User: The target is the ribonuclease P protein component from Cytophagales: MKFTFPKSERLHSKKLIQELFNEGSSFYLYPFKIIFLPKEDLTSNQVLVSVSKKKFKKAVTRNKIKRLIKEAYRLNKHSLDPDADTSSKALIGYIYTGKEVMPFDFIESKLKKSLLRLRKELVESKDP

The starting binder is a nanobody, numbered sequentially along its chain: EVQLVESGGGQVETGGSLRLSCQASGSTFSTSLVAWFRQRPGKEREFVATINDTGTRTTYGSSVKGRFTISRDNAKSTVYLQMNSLKPEDTAVYYCYASSLFSESWGQGTQVTVSS

Folding the sequences together gives this model.
Amino acid sequence: MKFTFPKSERLHSKKLIQELFNEGSSFYLYPFKIIFLPKEDLTSNQVLVSVSKKKFKKAVTRNKIKRLIKEAYRLNKHSLDPDADTSSKALIGYIYTGKEVMPFDFIESKLKKSLLRLRKELVESKDP
Amino acid sequence: EVQLVESGGGQVETGGSLRLSCQASGSTFSTSLVAWFRQRPGKEREFVATINDTGTRTTYGSSVKGRFTISRDNAKSTVYLQMNSLKPEDTAVYYCYASSLFSESWGQGTQVTVSS
């Protein structure tokens, strides 16, 4: 029911990605750097997952890390938009900063905490 | 804020055992994920083991699975790493890591040396 991660929630637009990195706010929560940018014209949150090609040379390894992060997000994204609260939708970037492939339980635990932090940031940005 | 102090390191012969302790101060230990990492001489820091806040789920790095056991005692704000069947390649500084909702902390590390 709440476990889908459709194409509409995946950030692919070159223009929006550039805007996220240029104008977004960020925080660190090991093993992530999280960048976010609220946008009023979004109908859904859009998520980018990035794993450094320089740090992880094998594509199979990068894809494994991306799948772990996307799976954790898919299972837990409801905590970002829990109710009829009309908090702004956002562009969100998860940049993996770990030096090795962390286990799923570790990634999921840390991603859950990042979603709570993001919810707080997005509510506060709407009410200056 | 969580402050972490590791203990139990030292020198041991190949095949021997050591038990590391990570004692935390702070109000959020019982809700913290805890992990052990190690840094071997000249190498990057690597994952060793992790345990969830309730102690019901544990995960191990492939090089230590079956030999090391992570556990926790939330009443004592302590995490343990039982290291059995030690090998020279287990020689490293072992670091405790804890993460709560608003903070994360690394311990100072404890040296483990496994002699042949």
């Amino acid at each position: 029911m709440k476990f889908t991660f459709p194409k509409s929630e995946r950030l692919h637009s070159k223009k929006l990605i550039q805007e996220l990195f240029n104008e977004g706010s960020s925080f660190y929560l090991y093993p992530f750097k999280i960048i976010f940018l609220p946008k009023e014209d979004l109908t859904s949150n859009q998520v980018l997952v990035s794993v450094s090609k320089k740090k992880f040379k094998k594509a199979v390894t990068r894809n494994k890390i991306k799948r772990l992060i996307k799976e954790a997000y898919r299972l837990n994204k409801h905590s970002l938009d829990p109710d009829a609260d009309t908090s702004s939708k956002a562009l969100i970037g998860y940049i993996y900063t770990g030096k090795e492939v962390m286990p799923f339980d570790f990634i999921e635990s840390k991603l859950k905490k990042s979603l709570l932090r993001l919810r707080k940031e997005l509510v506060e940005s709407k009410d200056p | 804020e969580v402050q972490l102090v590791e203990s139990g390191g030292g020198q041991v012969e190949t095949g021997g055992s050591l038990r590391l302790s990570c004692q935390a101060s702070g109000s959020t230990f019982s809700t913290s994920l805890v992990a052990w990492f190690r840094q071997r001489p000249g190498k990057e820091r690597e994952f060793v083991a992790t345990i969830n806040d309730t102690g019901t789920r544990t995960t191990y790095g492939s090089s230590v699975k079956g030999r090391f056991t992570i556990s926790r005692d939330n009443a004592k704000s302590t995490v343990y790493l039982q290291m059995n069947s030690l090998k020279p390649e287990d020689t490293a500084v072992y670091y405790c890591y804890a993460s709560s909702l608003f903070s994360e902390s690394w311990g100072q590390g404890t040296q483990v040396t496994v002699s042949s």

Expert: Every structure and outcome here is a computed prediction, not an experimental measurement.

User: Can a design with Leu101→Tyr and Glu104→Ser out-bind the starting nanobody?

Expert: No, it is predicted to fall far short. In the starting CDR3, Leu101 rests against target Lys113 and Leu116, while Glu104 forms a salt bridge with target Lys110. The variant has no reliable modelled placement. Added bulk or lost charge could be responsible, but this design cannot separate them.

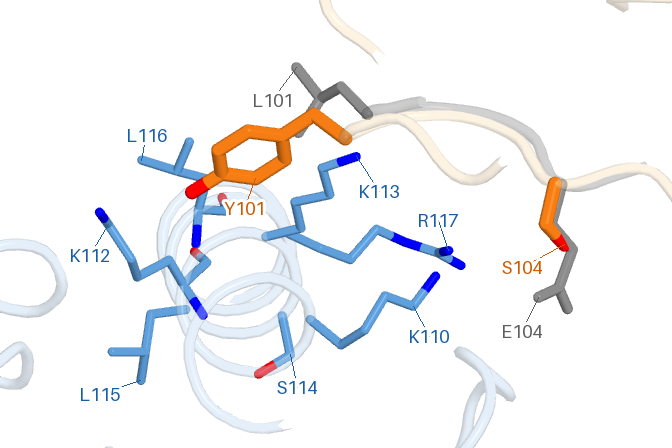
Leu101→Tyr and Glu104→Ser are overlaid on the earlier pose near target Lys110, Lys113 and Leu116, with old side chains gray, new ones orange and target residues blue. In every panel, a dashed line is a polar contact in that particular model; the text follows the consensus of the predictions, so the two can differ.

User: Should Thr50→Glu go into the affinity-maturation round?

Expert: No; it is predicted to undermine binding severely. Thr50 in CDR2 only grazes target Pro103 and Phe106, and with glutamate no convincing complex emerges. A negative charge may be unwelcome beside these nonpolar residues and target Asp105.

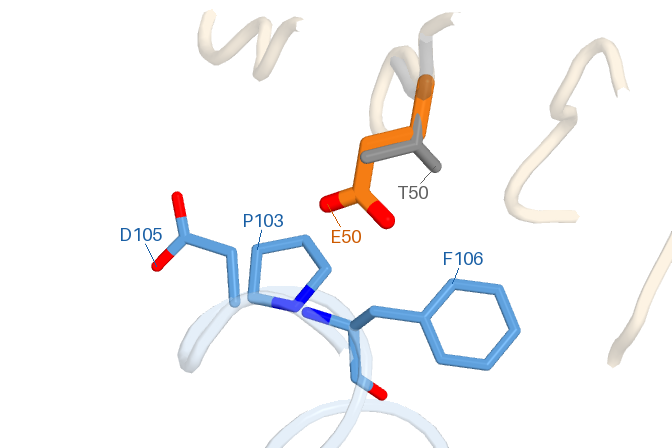
Thr50→Glu is overlaid on the earlier pose beside target Pro103, Asp105 and Phe106.

User: Leu33→Trp: good idea or bad idea for binding?

Expert: Bad idea; predicted binding drops sharply. Leu33 in CDR1 lies against Phe106 on a target helix, whereas the tryptophan design's placement is uncertain. Both side chains are hydrophobic, so the larger ring system may simply not fit.

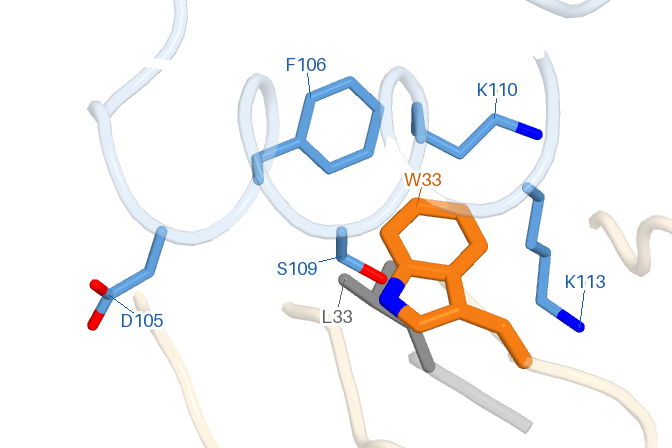
Leu33→Trp appears with target Asp105, Phe106, Ser109, Lys110 and Lys113.

User: Is the Ser99→Gln design predicted to bind the target more strongly?

Expert: No, it is predicted to bind much more weakly. Ser99 in CDR3 sits against target Lys110 and hydrogen-bonds to it. Glutamine can hydrogen-bond too, yet gives no dependable pose, suggesting that it is too long for this spot.

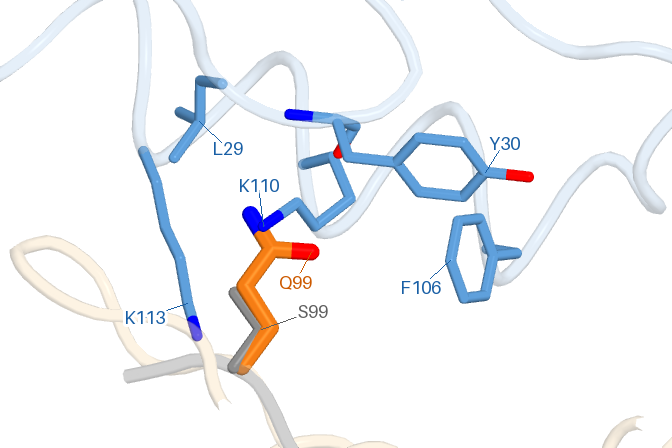
Ser99→Gln is overlaid on the earlier pose near target Tyr30, Phe106, Lys110 and Lys113.

User: Does Glu104→Gln compromise recognition of the target?

Expert: Yes, predicted recognition is compromised. This CDR3 replacement keeps roughly the same shape but removes the charge that pairs with target Lys110, and the binding arrangement becomes unclear. That points to a role for the charge, which the earlier serine also lacks.

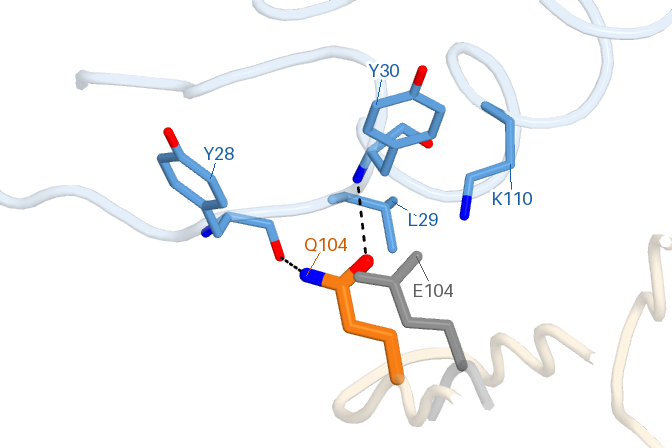
Glu104→Gln is shown with target Tyr28, Leu29, Tyr30 and Lys110.

User: Is Tyr97→Ile a gain-of-affinity replacement?

Expert: No, it greatly reduces predicted affinity. Tyr97 in CDR3 nestles against target Tyr30 and Phe106 and hydrogen-bonds to target Lys110. Isoleucine offers neither an aromatic ring nor a hydroxyl, which may be why this design cannot be placed reliably.

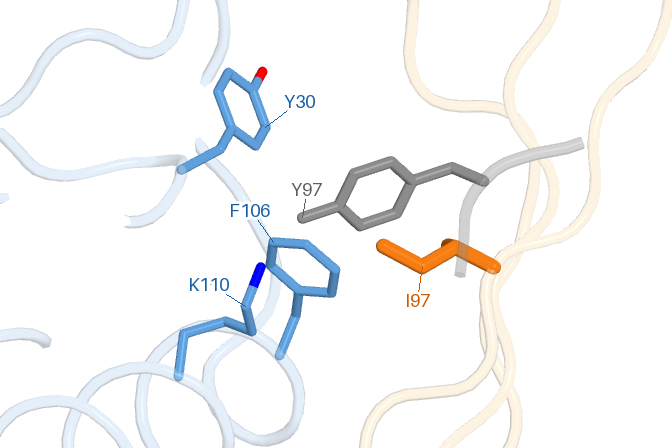
Tyr97→Ile appears among target Tyr30, Phe106 and Lys110.

User: Can a design with Phe102→Met and Glu104→Asp out-bind the running best?

Expert: Yes, it is predicted to, and both CDR3 replacements enter the running best. Phe102 only brushes target Lys120, and Met102 likewise brushes target Lys113. Asp104 keeps the salt bridge to target Lys110 and adds one to Lys113, which also gains a backbone hydrogen bond from binder Ser100. The shorter acid may suit these lysines, though neither replacement can be credited alone.

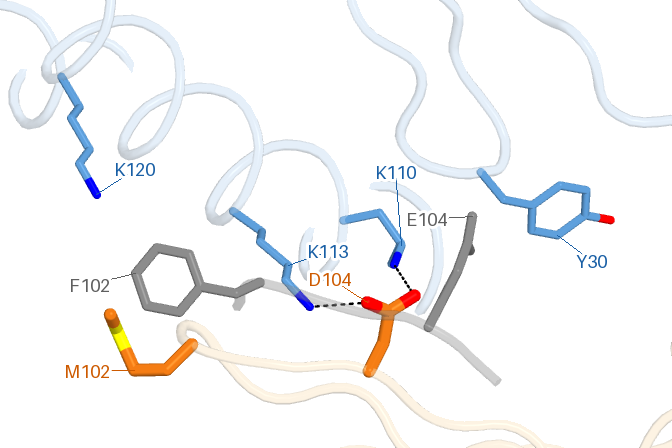
Phe102→Met and Glu104→Asp are shown with target Tyr30, Lys110, Lys113 and Lys120.

User: Should Thr50→Trp go into the affinity-maturation round?

Expert: No; it is expected to undermine binding. Where threonine hardly reaches the target, tryptophan presses against its Pro103, Asp105 and Phe106. However, binder Leu33 loses target Phe106, and framework Phe37 loses target Met102 and Phe106. The large ring seems to make its contacts at the expense of existing packing.

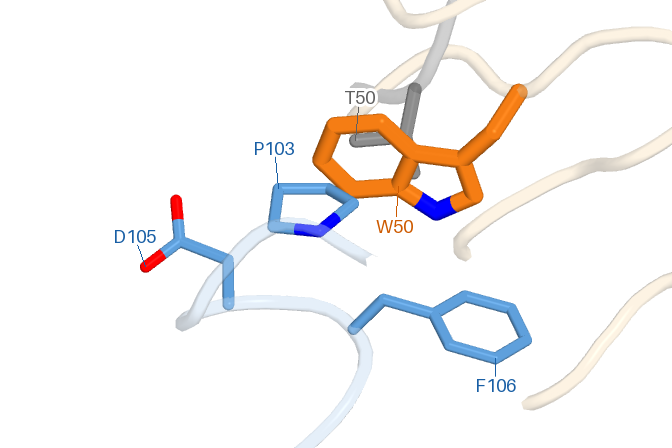
Thr50→Trp appears beside target Pro103, Asp105 and Phe106.

User: Thr59→Asn: good idea or bad idea for binding?

Expert: Good idea; predicted affinity rises, and Asn59 joins the running best. Both the old and new CDR2 side chains lean on target Pro103. Elsewhere, binder Leu33 gains contact with target Asp105, while binder Ser99 loses its hydrogen bond to target Lys110. This exchange does not clearly explain the improvement.

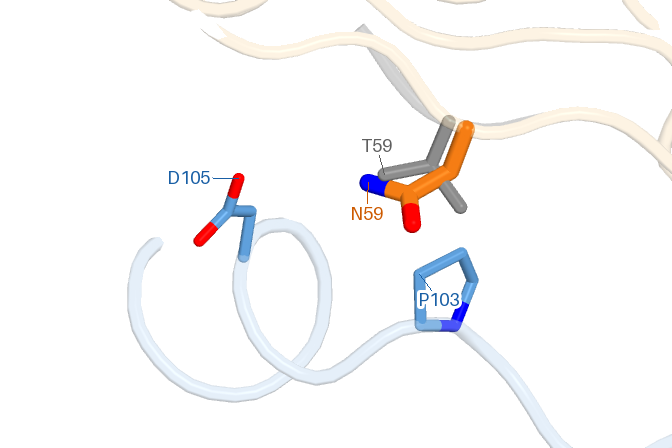
Thr59→Asn is shown with target Pro103 and Asp105.

User: Is a design with Leu33→Glu and Leu101→Gln predicted to bind more strongly?

Expert: No, its modelled binding is far weaker. In the running best, Leu33 contacts target Asp105 and Phe106, and Leu101 contacts target Lys112 and Leu116. Making both polar leaves no trustworthy pose. Lost hydrophobic packing and repulsion between Glu33 and target Asp105 are plausible causes, but their shares are unknown.

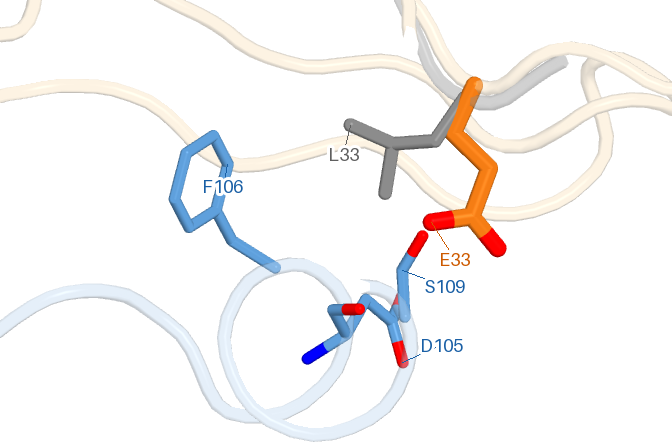
Leu33→Glu is overlaid on the earlier pose near target Asp105, Phe106 and Ser109.

User: Does Arg57→Lys compromise recognition of the target?

Expert: Yes, recognition is predicted to suffer. Arg57 in CDR2 lies against target Asp105 and forms a salt bridge with it, whereas lysine only skims it. Both are positive, so arginine's longer reach and broader charged group may matter in this setting.

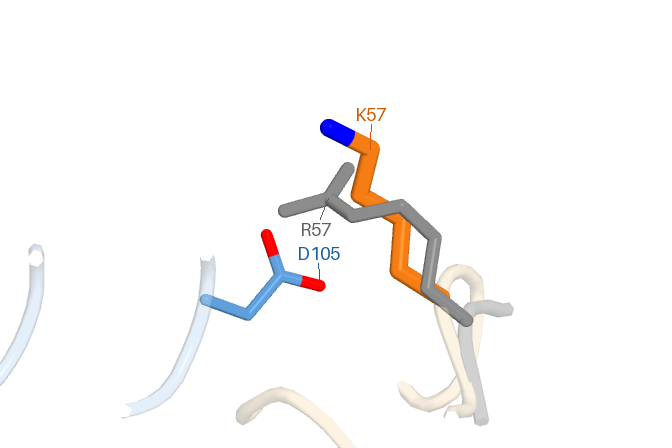
Arg57→Lys appears beside target Asp105.

User: Is Thr54→Arg a gain-of-affinity replacement?

Expert: No, predicted affinity is essentially unchanged. Neither side chain at this CDR2 position keeps a lasting contact with the target, so the added charge apparently finds no partner. The running best keeps Thr54.

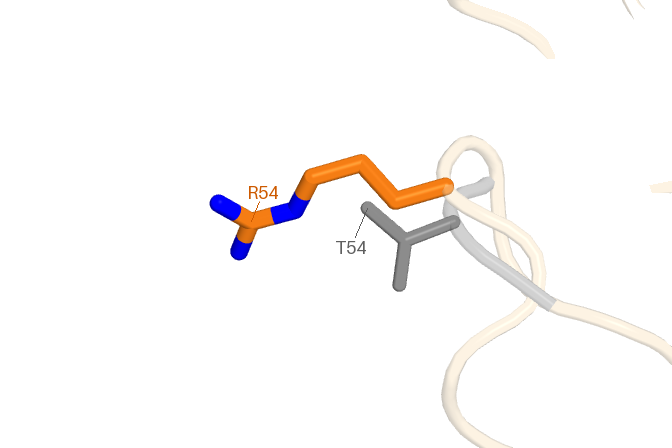
Thr54→Arg is shown with no target residue close enough to draw.

User: Can the Ser32→Asp design out-bind the running best?

Expert: Yes, by a wide predicted margin, and it becomes the running best. Ser32 in CDR1 has no stable target contact, but Asp32 settles against target Lys113. Their opposite charges plausibly help, although no salt bridge is modelled between them.

The wider interface shifts too. Binder Ala35 now meets target Phe106, and binder Asn59 and Ser99 hydrogen-bond to target Asp105 and Lys110, respectively. Target Lys110 loses its hydrogen bond with binder Tyr97 and its salt bridge with binder Asp104, and binder Leu101 leaves target Lys112. The gain may therefore reflect a broader resettling.

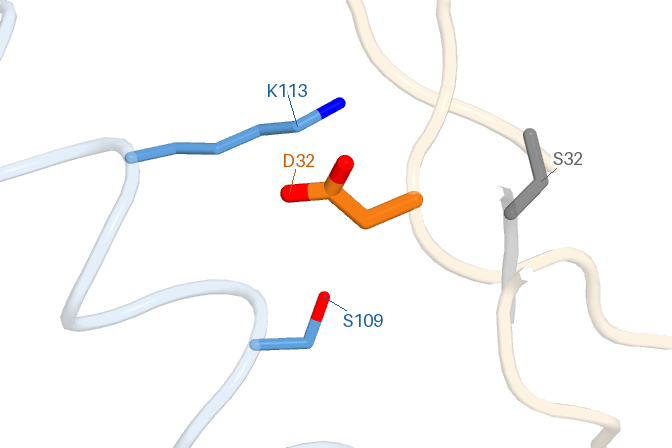
Ser32→Asp appears with target Ser109 and Lys113.

User: Should Thr31→Val and Asp32→Pro go into the affinity-maturation round?

Expert: No; together they are predicted to undermine binding badly. CDR1 position 31 has no lasting target contact either way, and Pro32 gives up the contact with target Lys113. Binder Asn59 loses its hydrogen bond to target Asp105, as does Ser99 with target Lys110 and Lys113. Bonds return from binder Tyr97 and Asp104 to Lys110 and from Ser100 to Lys113, but apparently do not compensate. Losing the acid or stiffening the loop may be costly, though valine could also contribute.

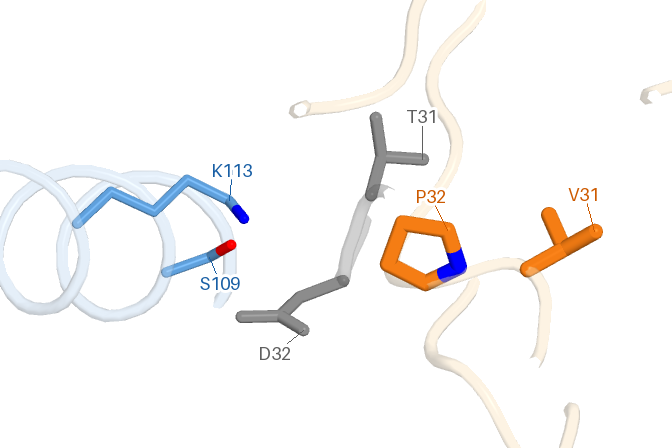
Thr31→Val and Asp32→Pro are shown with target Ser109 and Lys113.

User: Arg57→Lys, now with Asp32 in place: good idea or bad idea for binding?

Expert: Neither, really. Predicted binding holds about steady, and the running best keeps Arg57. Lysine again loses the salt bridge to target Asp105, but this time stays against that residue. That contact, or support from the rearranged interface, may make arginine less important here.

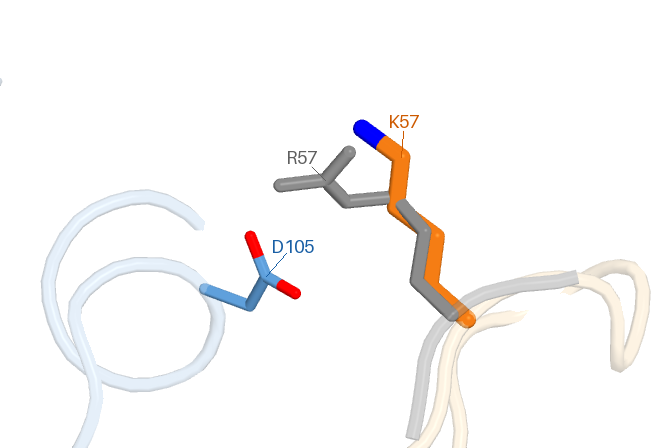
Arg57→Lys is shown next to target Asp105.

User: Which design is best overall?

Expert: The one carrying Ser32→Asp, Thr59→Asn, Phe102→Met and Glu104→Asp, with a confidently modelled interface and far better predicted binding than the start.

Its sequence is: EVQLVESGGGQVETGGSLRLSCQASGSTFSTDLVAWFRQRPGKEREFVATINDTGTRTNYGSSVKGRFTISRDNAKSTVYLQMNSLKPEDTAVYYCYASSLMSDSWGQGTQVTVSS

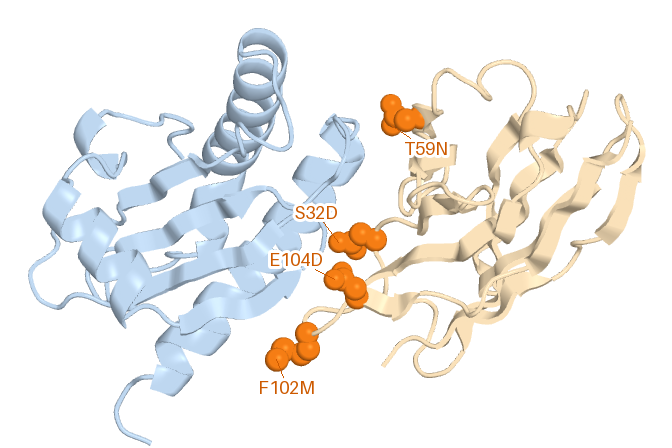
The whole final complex shows the target in pale blue and the binder in pale orange, with side chains that differ from the start as orange spheres.

User: What does this target want from a binder?

Expert: The predictions favor snug nonpolar packing over target Tyr30, Met102, Pro103 and Phe106, supplied by binder Leu33, Ala35, Phe37, Phe47 and Tyr97. Leucine at 33 and tyrosine at 97 beat the alternatives tried, while the others are supported only by their contacts. Binder Leu101 and Met102 extend the packing to the target's Leu116–Arg117 stretch.

Around target Lys110 and Lys113, they favor short acidic or polar binder residues: Asp32, Ser99 and Asp104. Asp104 ends up against target Leu29 and Tyr30, so its value may go beyond charge pairing. Binder Asn59 and Arg57 engage target Asp105, with lysine tolerated at 57 once Asp32 is present, and framework Glu44 pairs with target Lys99.

The predictions argue against tryptophan at binder position 33 or 50, glutamate at 50, isoleucine at 97 and glutamine at 99 or 104. Paired replacements also caution, less specifically, against proline at 32, glutamate at 33 and giving up Leu101.